# Pairing with a β-strand edge on a SPOR domain-containing protein

The edge of a β-sheet offers backbone hydrogen bonds that water can satisfy too. A binder must align a strand with that edge and make the exchange worthwhile by fitting the surrounding side chains. Here the target is a SPOR domain-containing protein from Flammeovirgaceae, and its partner is a 63-residue minibinder. All structures and outcomes below are computed, not measured, and real binding may differ.

Target sequence: MKLTNLFFVFNALMLYALSSSAQSAVVIYNNPNTGKGDYMFRFGMPSKEEAENQAKDQIINLGYEKDFVEVYASTNSKGFGMILRSRYKSTNGLTITVYGASAGCNSIEEAEQKALETLKEKNQDWNANYYDIIQNFFDEPDE

Starting binder: SRYLRVSLRRGDRVRTYRLRSPSGSPIDSEAAARFIRAVLAAPPERADEVIREFQEAVLARLQ

Structure prediction before any mutation:
């Protein structure tokens, strides 16, 4: 094989890997005035930035205010992602919905652990001792 | 949660599943992990069968 042919094969494999990319992101809507929350995720995207942007665009298209949308997880890695949800009562009686998220994890257990970490980090007033797993995703670009 | 959504992409194939607790009891993390591992271990053409068997045999025990 000539060197130029090997170079093309290498570049084609690199471009194929990028185009088959397993980039994903999870965005969370949290309205501090109402306690309302929602989520959106995208996986199987060509880049981390595209995953973030499409997830944001989709949640905004549902009618949620852009200023209350935040990326909770994004990754360039294939693997597992998870979204947790909990609810608690604030000191003024408002029911607050909170989330945790993870992406690109090597196992379901890692995905849950990292999602719980983001739940705690992003929601320091969270005072419940329970949460639900509401979404799992797994991205494997090639079989 | 009484519903768990699972989205799997393997190659060009994307499958999304919604598990429902028959009793309305929450699906805990251990049950969710067992389901996900079972679906991922099965050949893609058998995924729907695995889900049905899991919902009938394992999730019903959560009642």
């Amino acid at each position: 094989m000539k060197l130029t042919n090997l170079f093309f094969v290498f570049n084609a494999l690199m471009l194929y890997a990028l185009s088959s990319s397993a980039q994903s992101a999870v965005v969370i809507y949290n309205n501090p005035n109402t306690g309302k929350g929602d989520y959106m995720f995208r996986f199987g995207m060509p880049s981390k930035e595209e995953a973030e942007n499409q997830a944001k665009d989709q949640i905004i298209n549902l009618g949620y205010e852009k200023d209350f949308v935040e990326v909770y997880a994004s990754t360039n890695s294939k693997g597992f992602g998870m979204i947790l949800r909990s609810r608690y009562k604030s000191t003024n009686g408002l029911t607050i919905t909170v989330y945790g998220a993870s992406a690109g994890c090597n196992s379901i257990e890692e995905a849950e652990q990292k999602a719980l970490e983001t739940l705690k980090e992003k929601n320091q007033d969270w005072n419940a001792n329970y949460y639900d797993i509401i979404q799992n995703f797994f991205d494997e670009p090639d079989e | 949660s009484r519903y768990l959504r699972v989205s799997l992409r393997r190659g060009d194939r994307v499958r999304t599943y919604r598990l429902r607790s028959p009793s309305g009891s929450p699906i805990d993390s251990e049950a969710a992990a067992r389901f996900i591992r079972a679906v991922l271990a099965a050949p893609p053409e058998r995924a729907d069968e695995v889900i049905r068997e899991f919902q009938e045999a394992v999730l019903a025990r959560l009642q």

The binder's first strand pairs through Arg5, Ser7 and Arg9 with the backbone of target Ile134, Asn136, Phe138 and Glu140. Alongside it, the binder's first helix sets Ile36 against target Ile108 and Asn136, and Leu40 against target Phe80 and Phe138. Each variant is made from, and compared with, the current lead, the best design up to that point.

## The paired strand and its surroundings

With R5Y+L8I, predicted affinity rises sharply. Binder Tyr5 keeps the arginine's backbone hydrogen bonds to target Ile134, Gln135 and Asn136, while Ile8, like leucine, only grazes target Phe43 and Phe138. Binder Ile36 gains packing against target Phe80 and Phe138, although hydrogen bonds are lost at both ends of the strand. Tyrosine and isoleucine both suit β-structure, so they may steady the pairing conformation. Both changes enter the current lead.

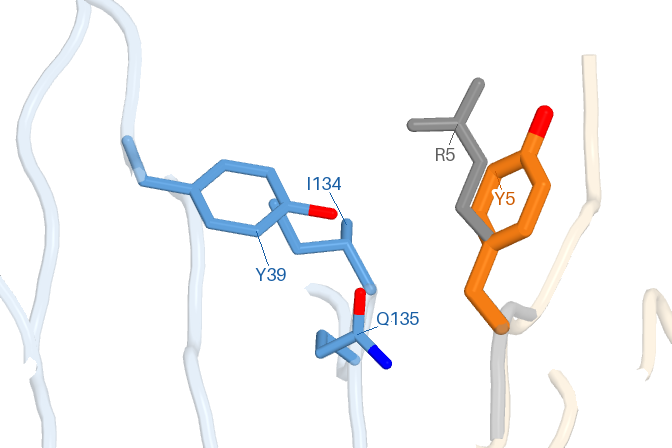
R5Y beside target Tyr39, Ile134 and Gln135, with the old side chain gray, the new one orange and target residues blue. These views use one predicted model apiece and draw its polar contacts as dashes; the text follows the consensus of the predictions, so the two can differ.

L4P+I8A comes out far behind in the prediction. Binder Leu4 normally rests against target Ile133, Ile134 and Gln135, but this variant cannot be placed reliably. Proline lacks a backbone NH and alanine favors strands less than isoleucine does, so either could unsettle the strand.

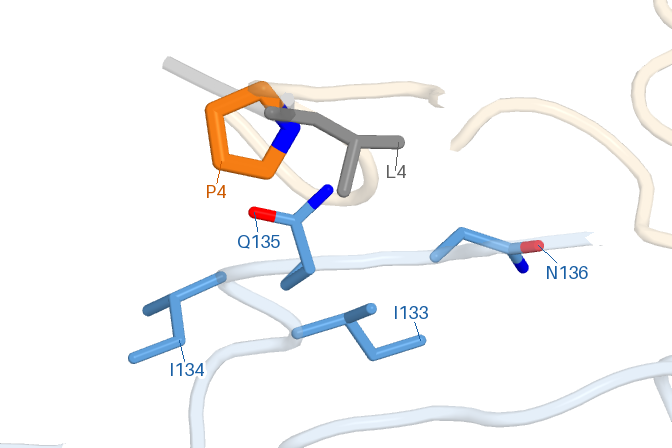
L4P with target Ile133, Ile134, Gln135 and Asn136.

For S7Q+I27F+S29W, predicted affinity falls steeply. In the current lead, Ser7 lies against target Phe41, Phe43 and Phe137, Ile27 brushes target Ile133, and Ser29 hydrogen-bonds to target Glu112. No trustworthy complex emerges with the three replacements, so the loss cannot be traced to any one of them.

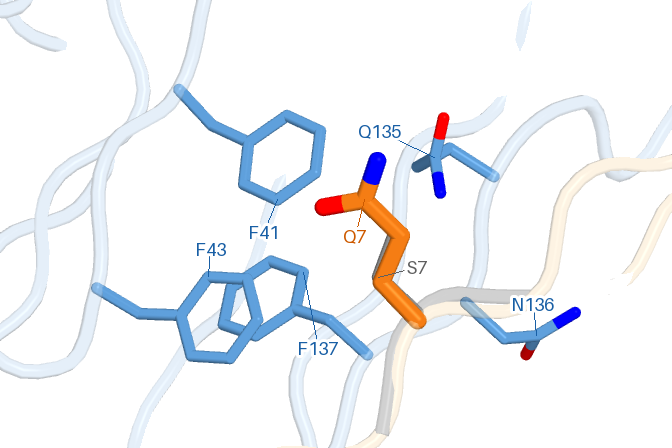
S7Q among target Phe41, Phe43, Gln135, Asn136 and Phe137.

R10A+I27L is predicted to be very harmful. Alanine removes the salt bridge from binder Arg10 to target Glu140, and loop residue 27 loses its faint contact with target Ile133. Binder Asp12 also comes close to target Asp142. Trading attraction for repulsion at this acidic stretch plausibly contributes.

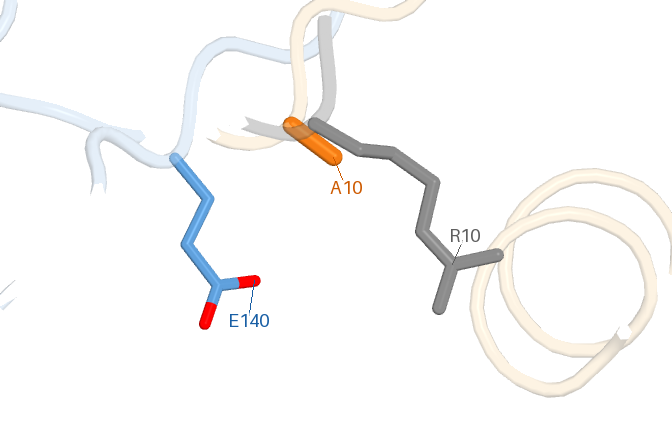
R10A opposite target Glu140.

Y5F+I8F brings a large decrease in predicted affinity. Binder Phe5 preserves the backbone bonds, and Phe8 now packs against target Phe138, which binder Ile36 ceases to touch. The new ring may compete with the helix, or the tyrosine hydroxyl may matter. Other contacts are gained, however, and the size of the loss remains unexplained.

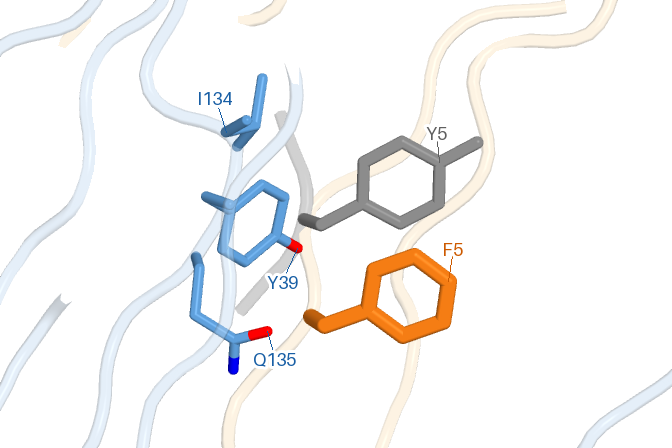
Y5F near target Tyr39, Ile134 and Gln135.

With S7Y+R9D+L40R, predicted affinity falls greatly, and no dependable pose is found. In the current lead, Arg9 lies across target Phe43 and Gly44 and forms a salt bridge with target Asp139, while Leu40 covers target Phe138. Aspartate would face a like charge, Arg40 would bring charge onto a nonpolar patch, and Tyr7 would have to fit a rigid ring among the target's phenylalanines. Any of these could contribute.

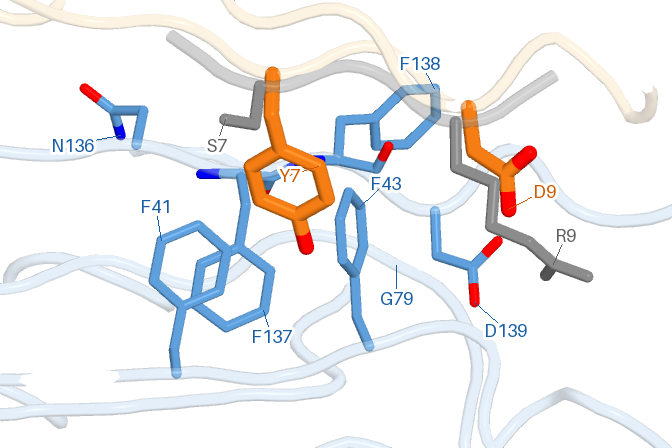
S7Y+R9D laid onto the earlier design's pose, with target Phe41, Phe43, Phe137, Phe138 and Asp139.

L4V+Y5Q comes out behind in the prediction. The shorter binder Val4 still reaches target Ile133 but no longer Ile134 or Gln135. Binder Gln5 adds a hydrogen bond to target Gln135, which apparently does not make up for the reduced packing, the missing ring or both.

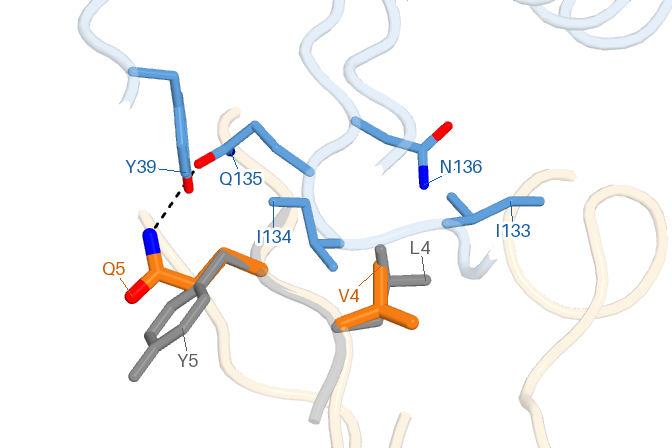
L4V+Y5Q with target Tyr39 and Ile133 through Asn136.

Predicted affinity increases with V6T+I51A. Binder Thr6 packs against target Asn136, which valine only skims, and offers this polar neighbor a hydroxyl while staying β-branched. Position 51, in the binder's second helix, has no lasting target contact before or after, so any effect there is presumably indirect. The pair is carried forward.

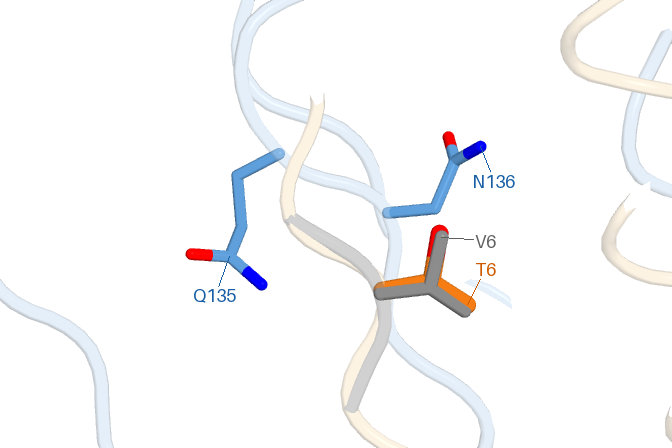
V6T beside target Gln135 and Asn136.

Y5R+T6V, which restores two starting residues, is predicted to be strongly harmful. The backbone bonds of binder residue 5 persist, and Val6 here stays against target Asn136. Farther away, binder Arg2 and Arg10 lose their salt bridges to target Asp132 and Glu140, respectively. The middle of the strand may therefore influence how its ends sit.

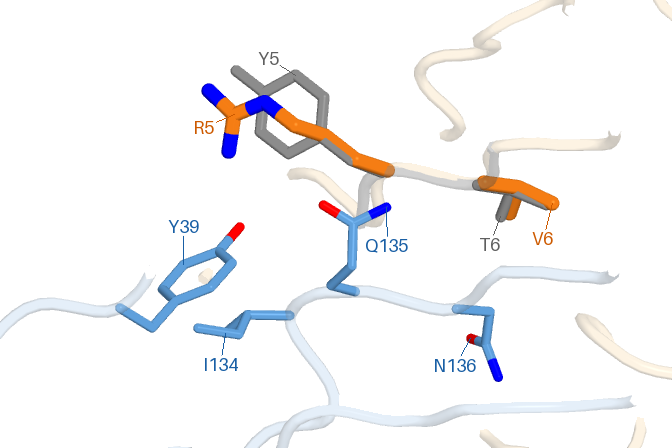
Y5R+T6V with target Tyr39, Ile134, Gln135 and Asn136.

## The helix face and the strand's flanks

T6V+A31L+A32L comes out ahead in the prediction. Binder Ala32 scarcely reaches target Asn136, whereas Leu32 packs against both Asn136 and Ile108. Binder Leu31 makes no steady contact, and Val6 eases away from target Asn136. Covering the target's nonpolar Ile108 is a likely benefit, though it is not isolated. Valine's acceptance here also points toward Y5R as the larger liability in the preceding variant. All three changes join the current lead.

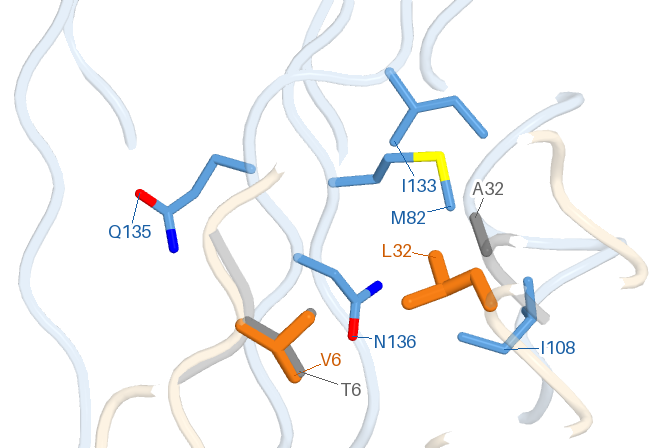
T6V+A32L with target Met82, Ile108, Ile133, Gln135 and Asn136.

With R2I+P26L, predicted affinity decreases. Binder Arg2 lies against target Asp132 and pairs with its charge, whereas Ile2 and Leu26 merely graze it. Neither hydrocarbon side chain can complement a carboxylate, which may explain the loss. The bridge from binder Arg10 to target Glu140 also disappears.

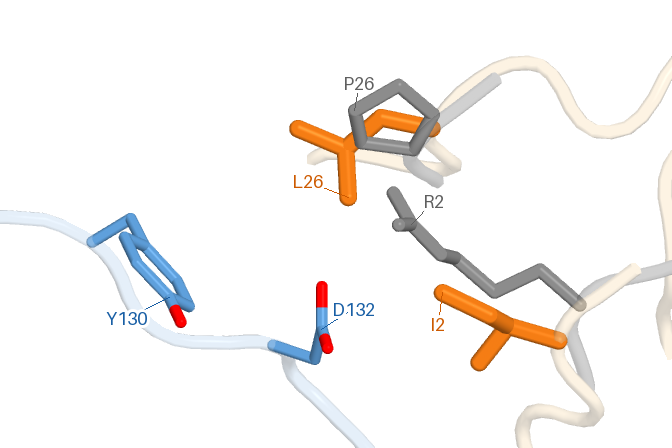
R2I+P26L near target Tyr130 and Asp132.

S7M+I36M is predicted to be harmless but no real help, and the current lead stands. Binder Met7 keeps serine's backbone bonds and its contact with target Phe41 and Phe43. Binder Met36 retains target Phe80 and Ile108 and adds Phe138. Position 7 thus has room for a longer side chain, perhaps because methionine is flexible and compatible with aromatic rings.

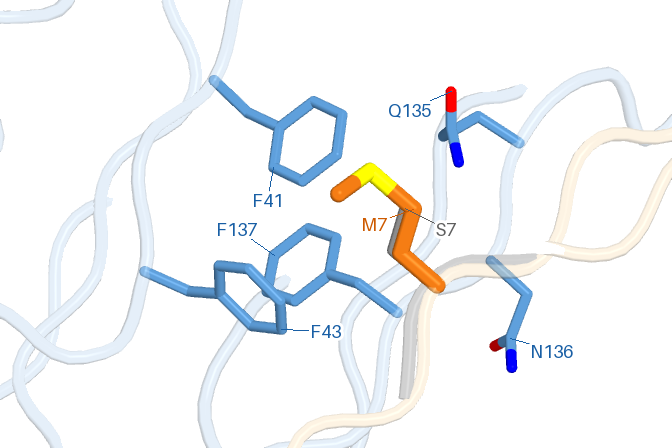
S7M among target Phe41, Phe43, Gln135, Asn136 and Phe137.

Predicted affinity falls with R2N+I27W. Binder Asn2 gives up the hold on target Asp132, and Trp27, despite its size, touches target Ile133 as lightly as isoleucine does. Binder Leu4 and Ser7 also lose some packing. This second loss on replacing Arg2 supports a role for its charge, though a loop change accompanies each.

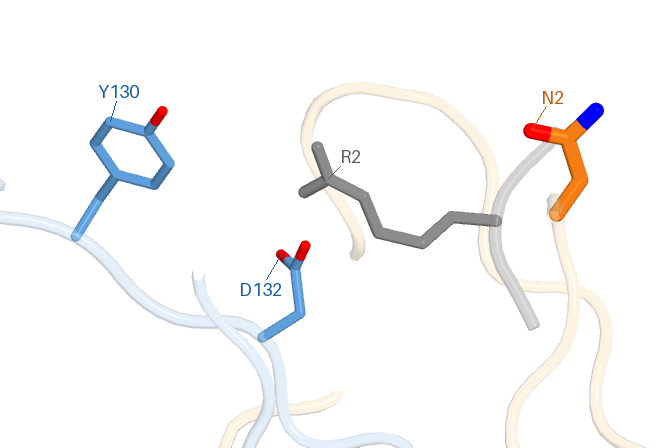
R2N near target Tyr130 and Asp132.

V6S+V14Y+S29M is predicted to be harmful. Binder Met29 trades serine's hydrogen bond to target Glu112 for broad packing against target Met82, Ile108, Glu109, Glu112 and Ile133. Binder Ser6 hydrogen-bonds to target Asn136, and Tyr14, like valine, rests on target Phe43. Yet binder Leu4 and Arg9 both lose packing, suggesting that the new contacts come at the expense of the strand's fit.

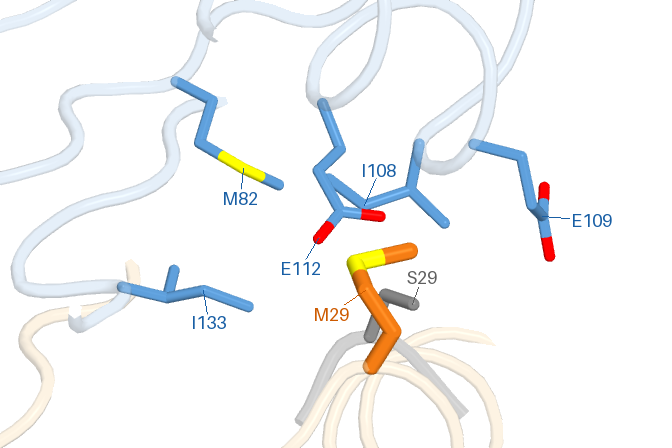
S29M with target Met82, Ile108, Glu109, Glu112 and Ile133.

## The two ends of the paired strand

L4P+Q55R comes out behind in the prediction. Of leucine's three target neighbors, binder Pro4 keeps only Ile134, and nearby Arg2 loses its bridge to target Asp132. Binder residue 55 has no steady target contact in either form, so distortion of the strand by proline is the likelier cause.

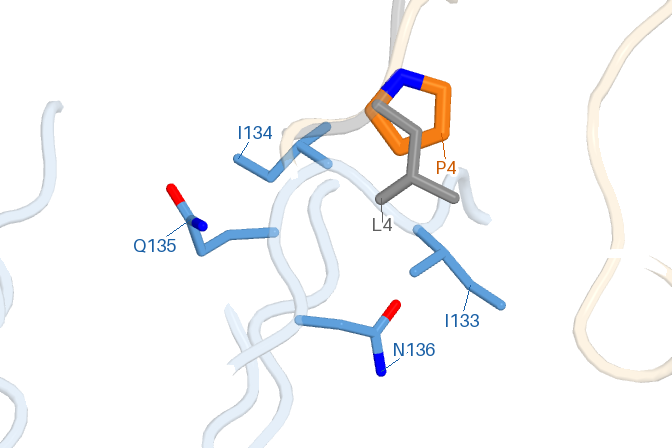
L4P against target Ile133, Ile134, Gln135 and Asn136.

For I8N+R9I+P26A, predicted affinity decreases sharply, and the binder has no reliable placement. Isoleucine cannot reproduce binder Arg9's salt bridge to target Asp139 or its hydrogen bond to the backbone of target Ser21. Asparagine at binder position 8 also favors a strand less than isoleucine does. Both are plausible causes, although binder Pro26, with no steady contact of its own, could matter through loop shape.

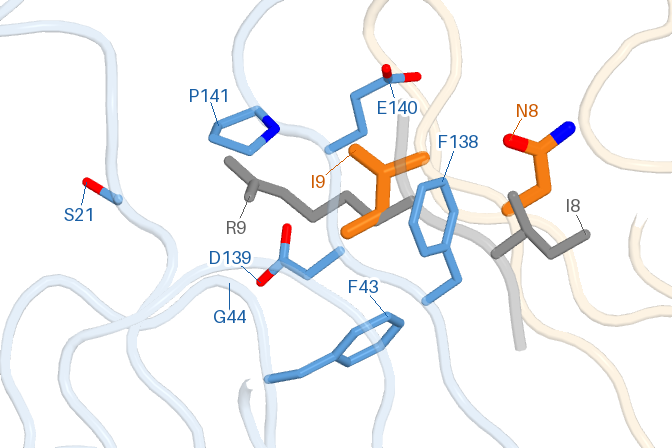
I8N+R9I laid onto the earlier design's pose, with target Ser21, Phe43, Gly44 and Phe138 through Pro141.

## The whole interface

The best design carries R5Y+L8I+A31L+A32L+I51A, with position 6 back at valine. Its interface is modelled with confidence, and it comes out far ahead of the start in the prediction.

Final binder: SRYLYVSIRRGDRVRTYRLRSPSGSPIDSELLARFIRAVLAAPPERADEVAREFQEAVLARLQ

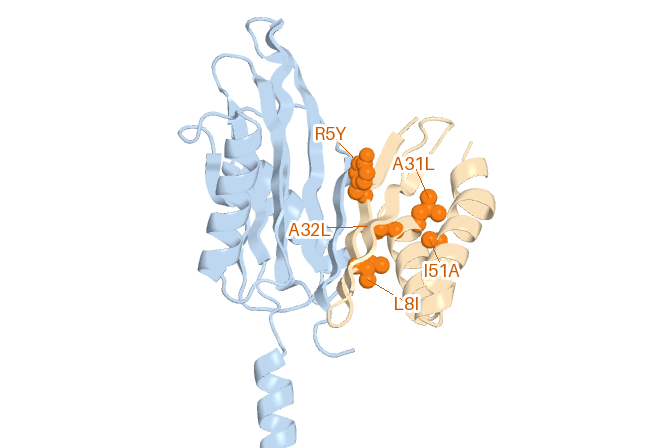
The final complex, with the target pale blue, the binder pale orange and side chains that differ from the start as orange spheres.

The predictions favor a binder strand whose backbone pairs with target Ile134 through Glu140. Along it they prefer leucine at position 4 for its reach, tyrosine at 5, valine or threonine at 6, serine or methionine at 7, and isoleucine at 8. Binder arginines at 2, 9 and 10 answer target Asp132, Asp139 and Glu140. On the binder helix, aliphatic residues at 32, 36 and 40 cover target Ile108, Phe80 and Phe138, while Ser29 hydrogen-bonds to target Glu112.

The predictions disfavor variants that put proline or other poor strand formers in the paired segment, remove those arginines, or bring charge onto the nonpolar helix face. Because the changes come in groups, these preferences are inferences. Together they suggest that added contacts help only when the strand stays seated and its salt bridges survive.